User: How can a binder cover a greasy helical surface while accommodating the charged and polar groups scattered along it? My target is a DUF1878 domain-containing protein from Bacillaceae.

Target: MDEVLKRLEKLEYYQRLMAEMIPDEGYPFHRLIIQGGLSEEEVQAFLLLCDRLSKKFEKQKAEGFVYHTPLFKEFKNELHPKLEVKEVVESCLAQELYPALMYHFKKSL

Starting minibinder: NPPPGSPAGRRRRRYVRRRVVAVIDAIAGLIRTIRDDYGFDVDDIQALAREKRRGVLASESPEEMVELLEYFVAQFFKFLQAVIEAYKNQ

A model of the two together, with the target as the first chain:
């Protein structure tokens, strides 16, 4: 993809995020996206990671297996380098993004 | 990328300019909402929006147009954070 167009798409995305934030402190994850310089595609990759780990978490609970450390380790290992683990977990909880998974991860902070 | 003087290069330049201006205009709308609905002083950021819009219209470089927008978006984001903080403390 054209690099100028990639940069423009990111700025268009930020405009949409900022329109939601006015003036609402309940969007700390949006703030992390913009502060970290993440593209919409990078955010989608993060959401797919969370979706996959949420499915693993629910499967483990249904099967009665309690192996919490590997899920959190996988999350930390695959998290975007611009995102800090504690901030991401807390901001996702504030915006109700994957609350069961993030509440579980909060216990490991 | 097509040569800038080619028909394809001129189309790309017009395309980028159109989209950049649309983002500036969308943010100008957000600035008006902040002024009109929440009563904040927007004179400085509004002047910046006009300045960057003029710069984009005068530019022949898609790269420069995006750089102007990147700067404006960064400044508006800082302004927005200050507005959110001020609103929180009312």
């Amino acid at each position: 993809m054209d690099e100028v167009l990639k940069r423009l798409e990111k700025l268009e995305y930020y405009q949409r995020l900022m329109a939601e934030m006015i003036p609402d402190e309940g969007y700390p994850f949006h703030r992390l996206i913009i502060q970290g310089g993440l593209s919409e595609e990078e955010v989608q990759a993060f959401l797919l990671l969370c979706d996959r780990l949420s499915k693993k978490f629910e499967k483990q609970k249904a099967e009665g297996f309690v192996y919490h450390t590997p899920l959190f380790k996988e999350f930390k290992n695959e998290l975007h380098p611009k995102l800090e683990v504690k901030e991401v977990v807390e901001s996702c909880l504030a915006q109700e993004l994957y609350p069961a998974l993030m509440y579980h991860f909060k216990k490991s902070l | 990328n097509p040569p800038p003087g080619s028909p394809a290069g001129r189309r790309r330049r017009r395309y980028v300019r159109r989209r950049v201006v649309a983002v500036i205009d969308a943010i100008a709308g957000l600035i008006r909402t902040i002024r009109d609905d929440y009563g904040f002083d927007v004179d400085d950021i509004q002047a910046l929006a006009r300045e960057k819009r003029r710069g984009v219209l005068a530019s022949e470089s898609p790269e420069e147009m995006v750089e102007l927008l990147e700067y404006f978006v960064a400044q508006f984001f800082k302004f927005l954070q200050a507005v959110i903080e001020a609103y929180k403390n009312q």

Model: This binder lays helices 1 and 3 along the target's nonpolar V4, L8, L11, M18 and I22, while pairing charges with target D2, R7 and E12. All structures and binding effects here come from computation, not measurement. Each mutant is compared with the parent, the best binder so far.

User: Which direction does affinity move with R19->K + I27->T?

Model: Nowhere much; predicted affinity stays put, and so does the parent. In binder helix 1, K19 still rests on target L8 but lacks arginine's salt bridge to target E12. The smaller T27 only grazes target Q15, and binder V16 leaves target V4. The contacts don't explain why these losses are tolerated.

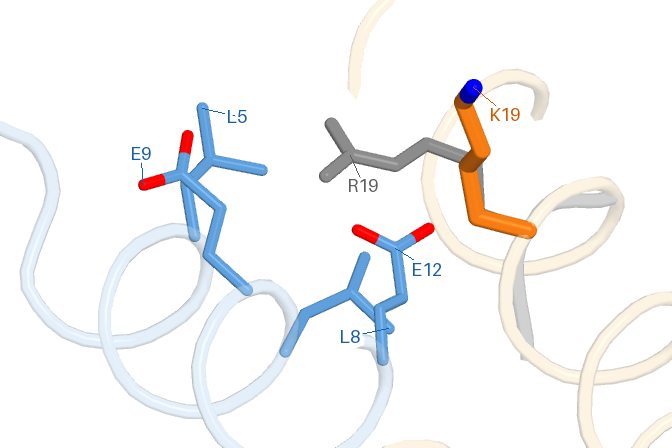
R19->K is shown with the old side chain gray, the new one orange, and target L5, L8, E9 and E12 blue. Throughout, dashed lines are the polar contacts of just the one model drawn; only those that persist from model to model count as bonds in the text.

User: Does L30->D make the binder stickier?

Model: Yes, it is predicted to be stickier, and this mutant becomes the parent. Leucine on helix 1 lies against target A19 and I22. Aspartate keeps both contacts and adds a hydrogen bond to target Q15, plausibly helping by giving that amide a partner.

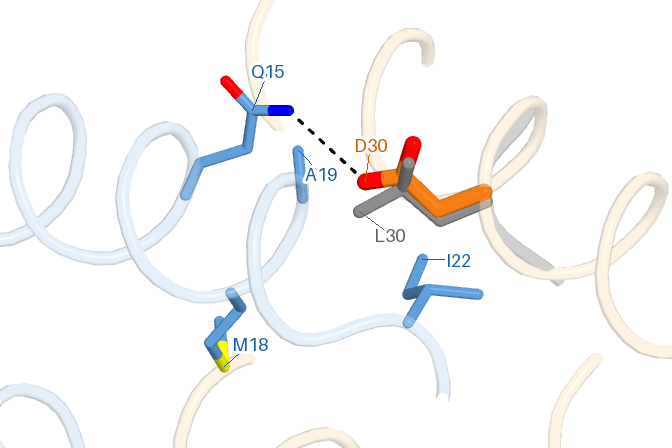
L30->D is shown beside target Q15, M18, A19 and I22.

User: Before I order F77->W, does it hurt binding?

Model: No, it's essentially neutral in the prediction, so F77 stays. On helix 3, both rings touch target M18 and I34. Tryptophan trades target Q35 for M21 and R31, while binder L80 loses target M21. The bigger ring seems merely to redistribute the packing.

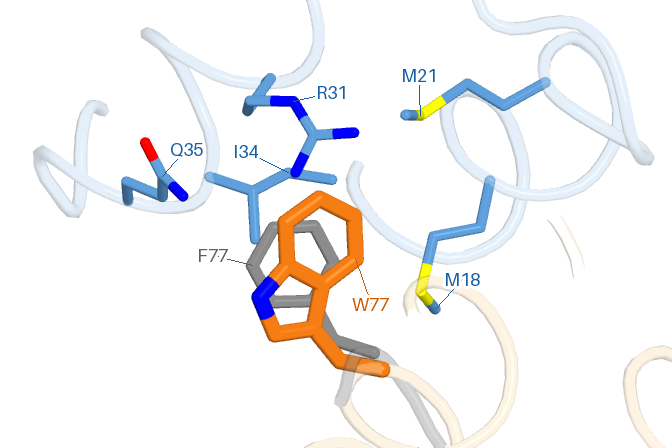
F77->W is shown among target M18, M21, R31, I34 and Q35.

User: How does E70->M + Y87->F look for binding?

Model: Poor; modelled binding deteriorates, and the parent stands. On helix 3, M70 keeps target L11 but cannot form glutamate's salt bridge to target R7. F87 hardly reaches target P23, where tyrosine rests, and binder D30 loses its hydrogen bond. Any of these losses could contribute.

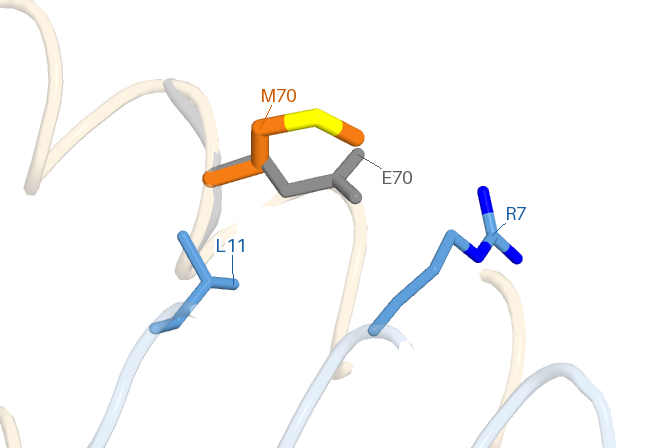
E70->M is shown with target R7 and L11.

User: Which way does affinity go with V23->T + Q81->L?

Model: Upward, by prediction, and both mutations join the parent. On helix 1, T23 keeps valine's contact with target Q15 but drops target E12. On helix 3, L81 leans on target R31, as glutamine does. Threonine may suit its polar neighbours, or leucine may suit arginine's hydrocarbon stem, but their effects can't be separated.

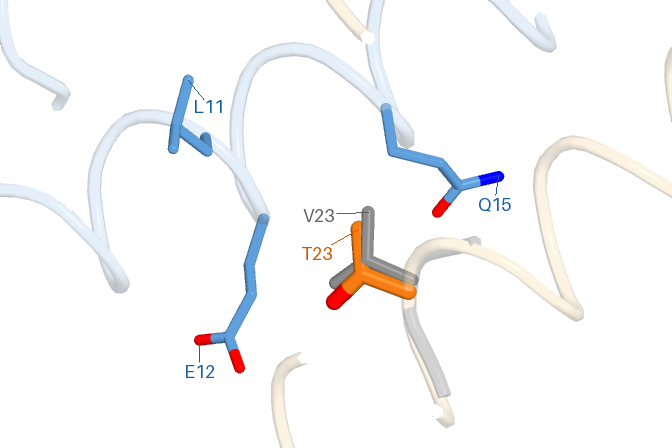
V23->T is shown near target L11, E12 and Q15.

User: Is the binder stickier with L81->F?

Model: No, it is expected to be less sticky, so L81 remains. Either side chain meets target R31, and binder V66 even gains contact with target V4. The rigid ring may fit less comfortably, though the contacts offer no clear cause.

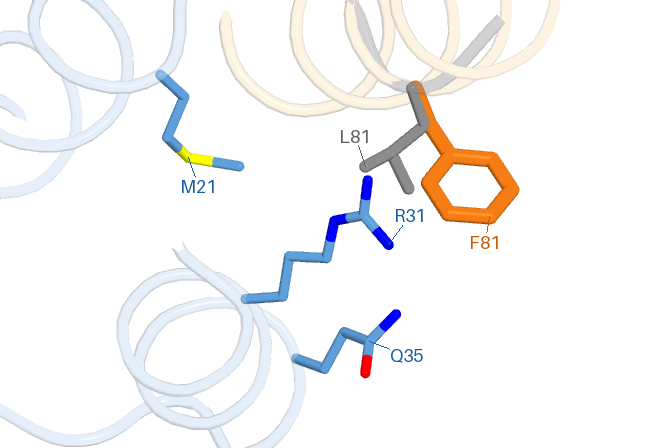
L81->F is shown beside target M21, R31 and Q35.

User: Before L80->V + Y87->H goes on the order sheet, does it hurt binding?

Model: No, it is actually predicted to help, and this becomes the parent. On helix 3, leucine touches target M18, M21 and I22, whereas the shorter V80 keeps only I22. H87 takes over tyrosine's place against target P23. Elsewhere, binder V66 gains target V4 and binder T23 loses target Q15. Smaller side chains might let the helix settle better, but neither mutation can take sole credit.

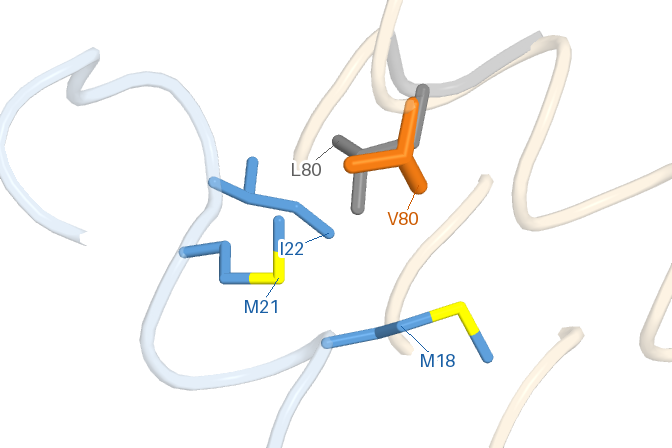
L80->V is shown with target M18, M21 and I22.

User: How does E63->D look?

Model: Unremarkable, with computed binding unchanged, so the parent keeps E63. This helix 3 position exchanges packing against target V4 for a salt bridge to target R7. Charge pairs must compete with water, which may make this an even trade.

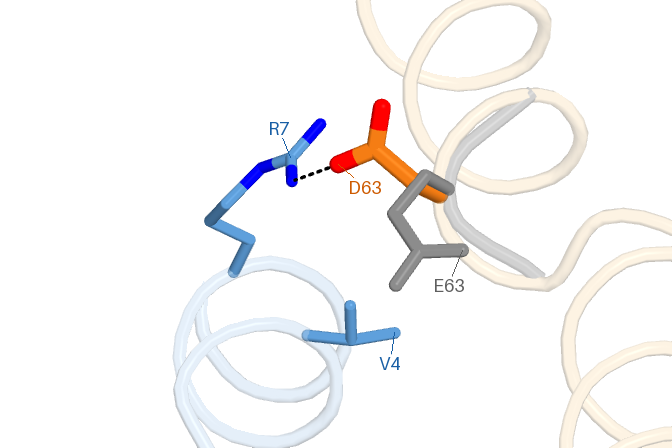
E63->D is shown near target V4 and R7.

User: Where does affinity move with K88->Q?

Model: Downward in the prediction, so K88 stays. This helix 3 lysine lies against target E25 and forms a salt bridge with it. Glutamine keeps the contact and offers a hydrogen bond instead, suggesting that the positive charge matters here.

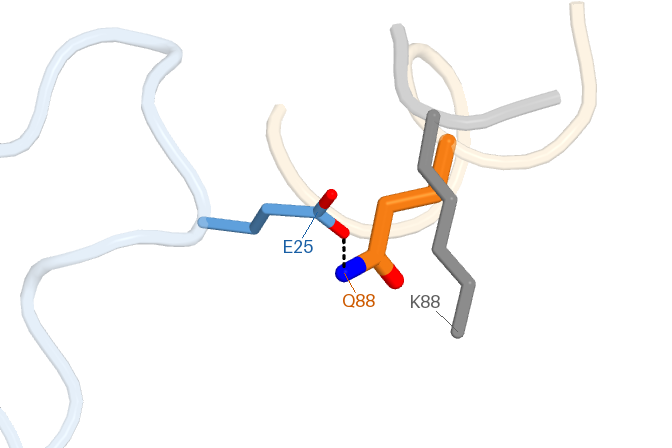
K88->Q is shown beside target E25.

User: Does D30->S + E67->Y make it stickier?

Model: No, less sticky as modelled, and neither is kept. Serine loses aspartate's hydrogen bond to target Q15 and only brushes target A19 and I22, although binder T23 regains Q15. Position 67 on helix 3 scarcely reaches target R7 either way, so serine is the likelier cause.

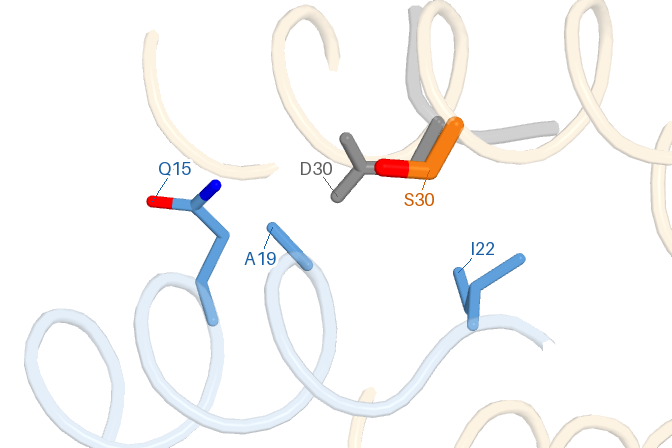
D30->S is shown with target Q15, A19 and I22.

User: If I order D30->M, will binding be hurt?

Model: Yes, predicted binding suffers, and D30 stays. Methionine spreads across target Q15, M18, A19 and I22, and binder T23 again meets Q15, but the hydrogen bond disappears. As with the original leucine, nonpolar packing seems a poor substitute for aspartate's polar interaction.

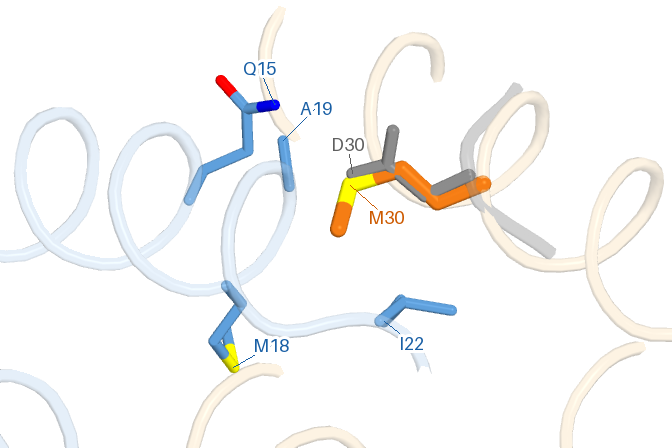
D30->M is shown among target Q15, M18, A19 and I22.

User: What is the outlook for V16->I + E63->M?

Model: Predicted binding is about the same, so the parent holds. On helix 1, I16 keeps target V4 and extends to target L5. M63 touches target V4, as glutamate does. Extra nonpolar surface at this end apparently buys little.

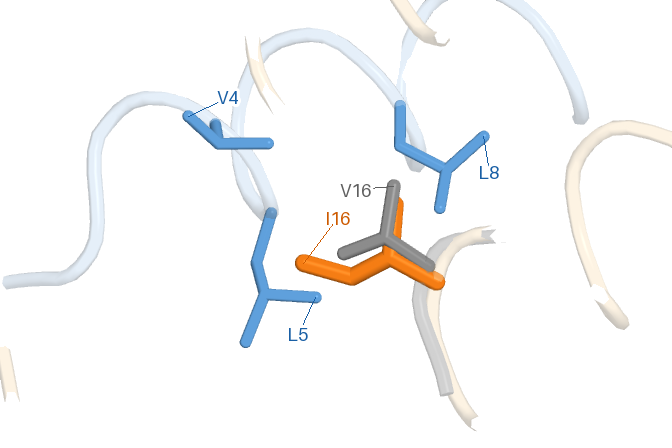
V16->I is shown near target V4, L5 and L8.

User: Which direction does N1->P + V42->T take affinity?

Model: Neither; computed affinity holds steady, and the parent is unchanged. Both sit in binder loops. Proline loses asparagine's faint touch on target D2, and position 42 has no lasting target contact before or after, so little seems to be at stake.

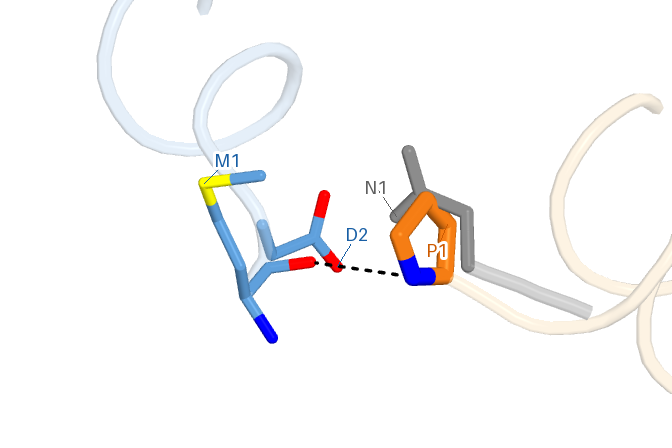
N1->P is shown beside target M1 and D2.

User: Does D30->N + F77->R give a stickier binder?

Model: No, it is predicted to be far less sticky, and both are dropped. Binder N30 still hydrogen-bonds to target Q15 but leaves target A19 and I22. Of phenylalanine's contacts with target M18, R31, I34 and Q35, arginine keeps only M18, and it may also repel R31. Both positions lose packing, so the blame could be shared.

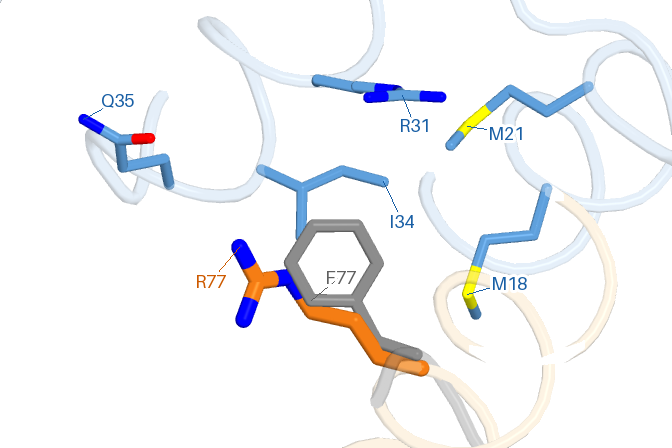
F77->R is shown among target M18, M21, R31, I34 and Q35.

User: Before I add R19->I + V83->A to the order, does it hurt binding?

Model: Yes, modelled binding suffers badly, so the parent stays. Binder I19 touches target L8 and E12 without arginine's salt bridge. On helix 3, A83 loses valine's slight contact with target P23, while binder T23 regains target Q15. Since the K19 mutant tolerates losing the bridge, a positive charge nearby may matter more than the bridge itself. Alanine could also weaken the binder's own packing.

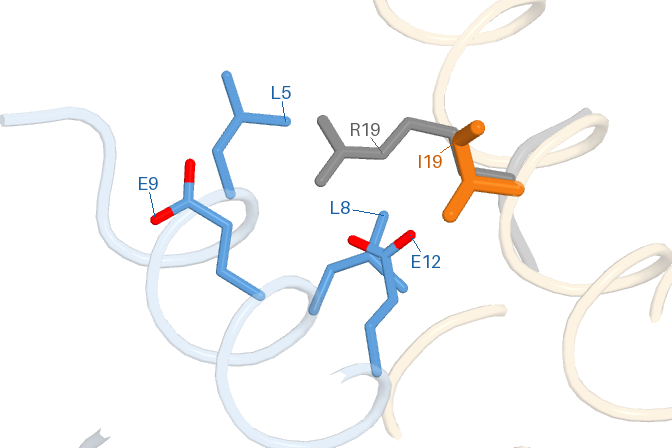
R19->I is shown with target L5, L8, E9 and E12.

User: How does N1->Y + Y38->R look for binding?

Model: Very poor; predicted binding falls sharply, and neither is kept. Binder Y1 settles against target D2 and hydrogen-bonds to the target's E3 backbone. On helix 1, R38 replaces tyrosine's packing over target I22 and P23 with a hydrogen bond to the I22 backbone. Binder T23 regains target Q15, but binder D30 loses target A19, and binder I84 loses target P23 and E25. Removing the ring plausibly loosens this whole region, though the two mutations aren't separated.

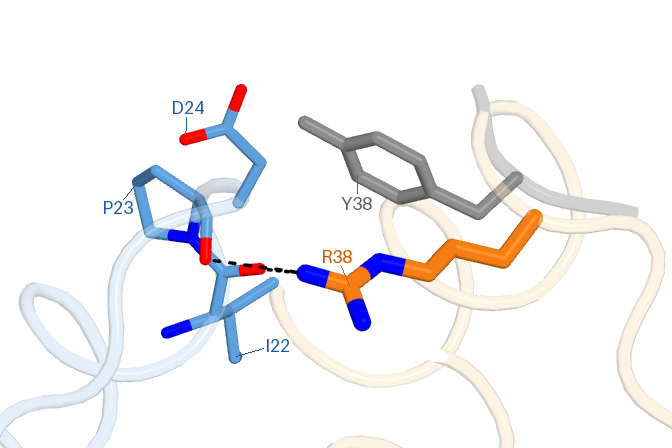
Y38->R is shown near target I22, P23 and D24.

User: Which design comes out best overall?

Model: The one carrying V23->T + L30->D + L80->V + Q81->L + Y87->H. It is predicted to bind far better than the start, with a confidently modelled interface.

Its sequence: NPPPGSPAGRRRRRYVRRRVVATIDAIAGDIRTIRDDYGFDVDDIQALAREKRRGVLASESPEEMVELLEYFVAQFFKFVLAVIEAHKNQ

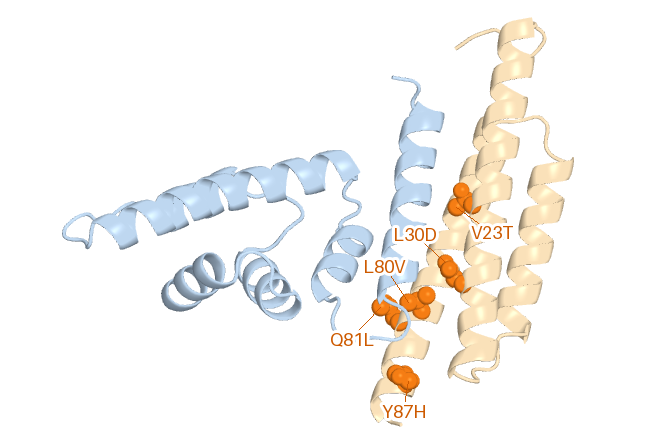
The whole complex is shown with the target pale blue, the binder pale orange, and side chains that differ from the start as orange spheres.

User: What does this target want from a binder?

Model: The predictions favor a nonpolar seam with well-placed polar partners. Binder Y15, V16, V20, V66, L69 and V73 cover the target from V4 to L11, while binder I34, Y38, F76, F77 and I84 cover the region from target M18 to P23. The clearest preferences, from single mutations in the binder, are aspartate at 30 facing target Q15, lysine at 88 facing target E25, and leucine over phenylalanine at 81.

Paired mutations suggest, less firmly, keeping aromatics at binder positions 38 and 77, a positive residue at 19 and glutamate at 70. They also favor T23 with L81, and V80 with H87.

The predictions argue against replacing the charges at 19, 30, 70 or 88 with neutral groups, or those aromatics with arginine. Adding bulk just to touch more of the target brings no predicted gain in these mutants.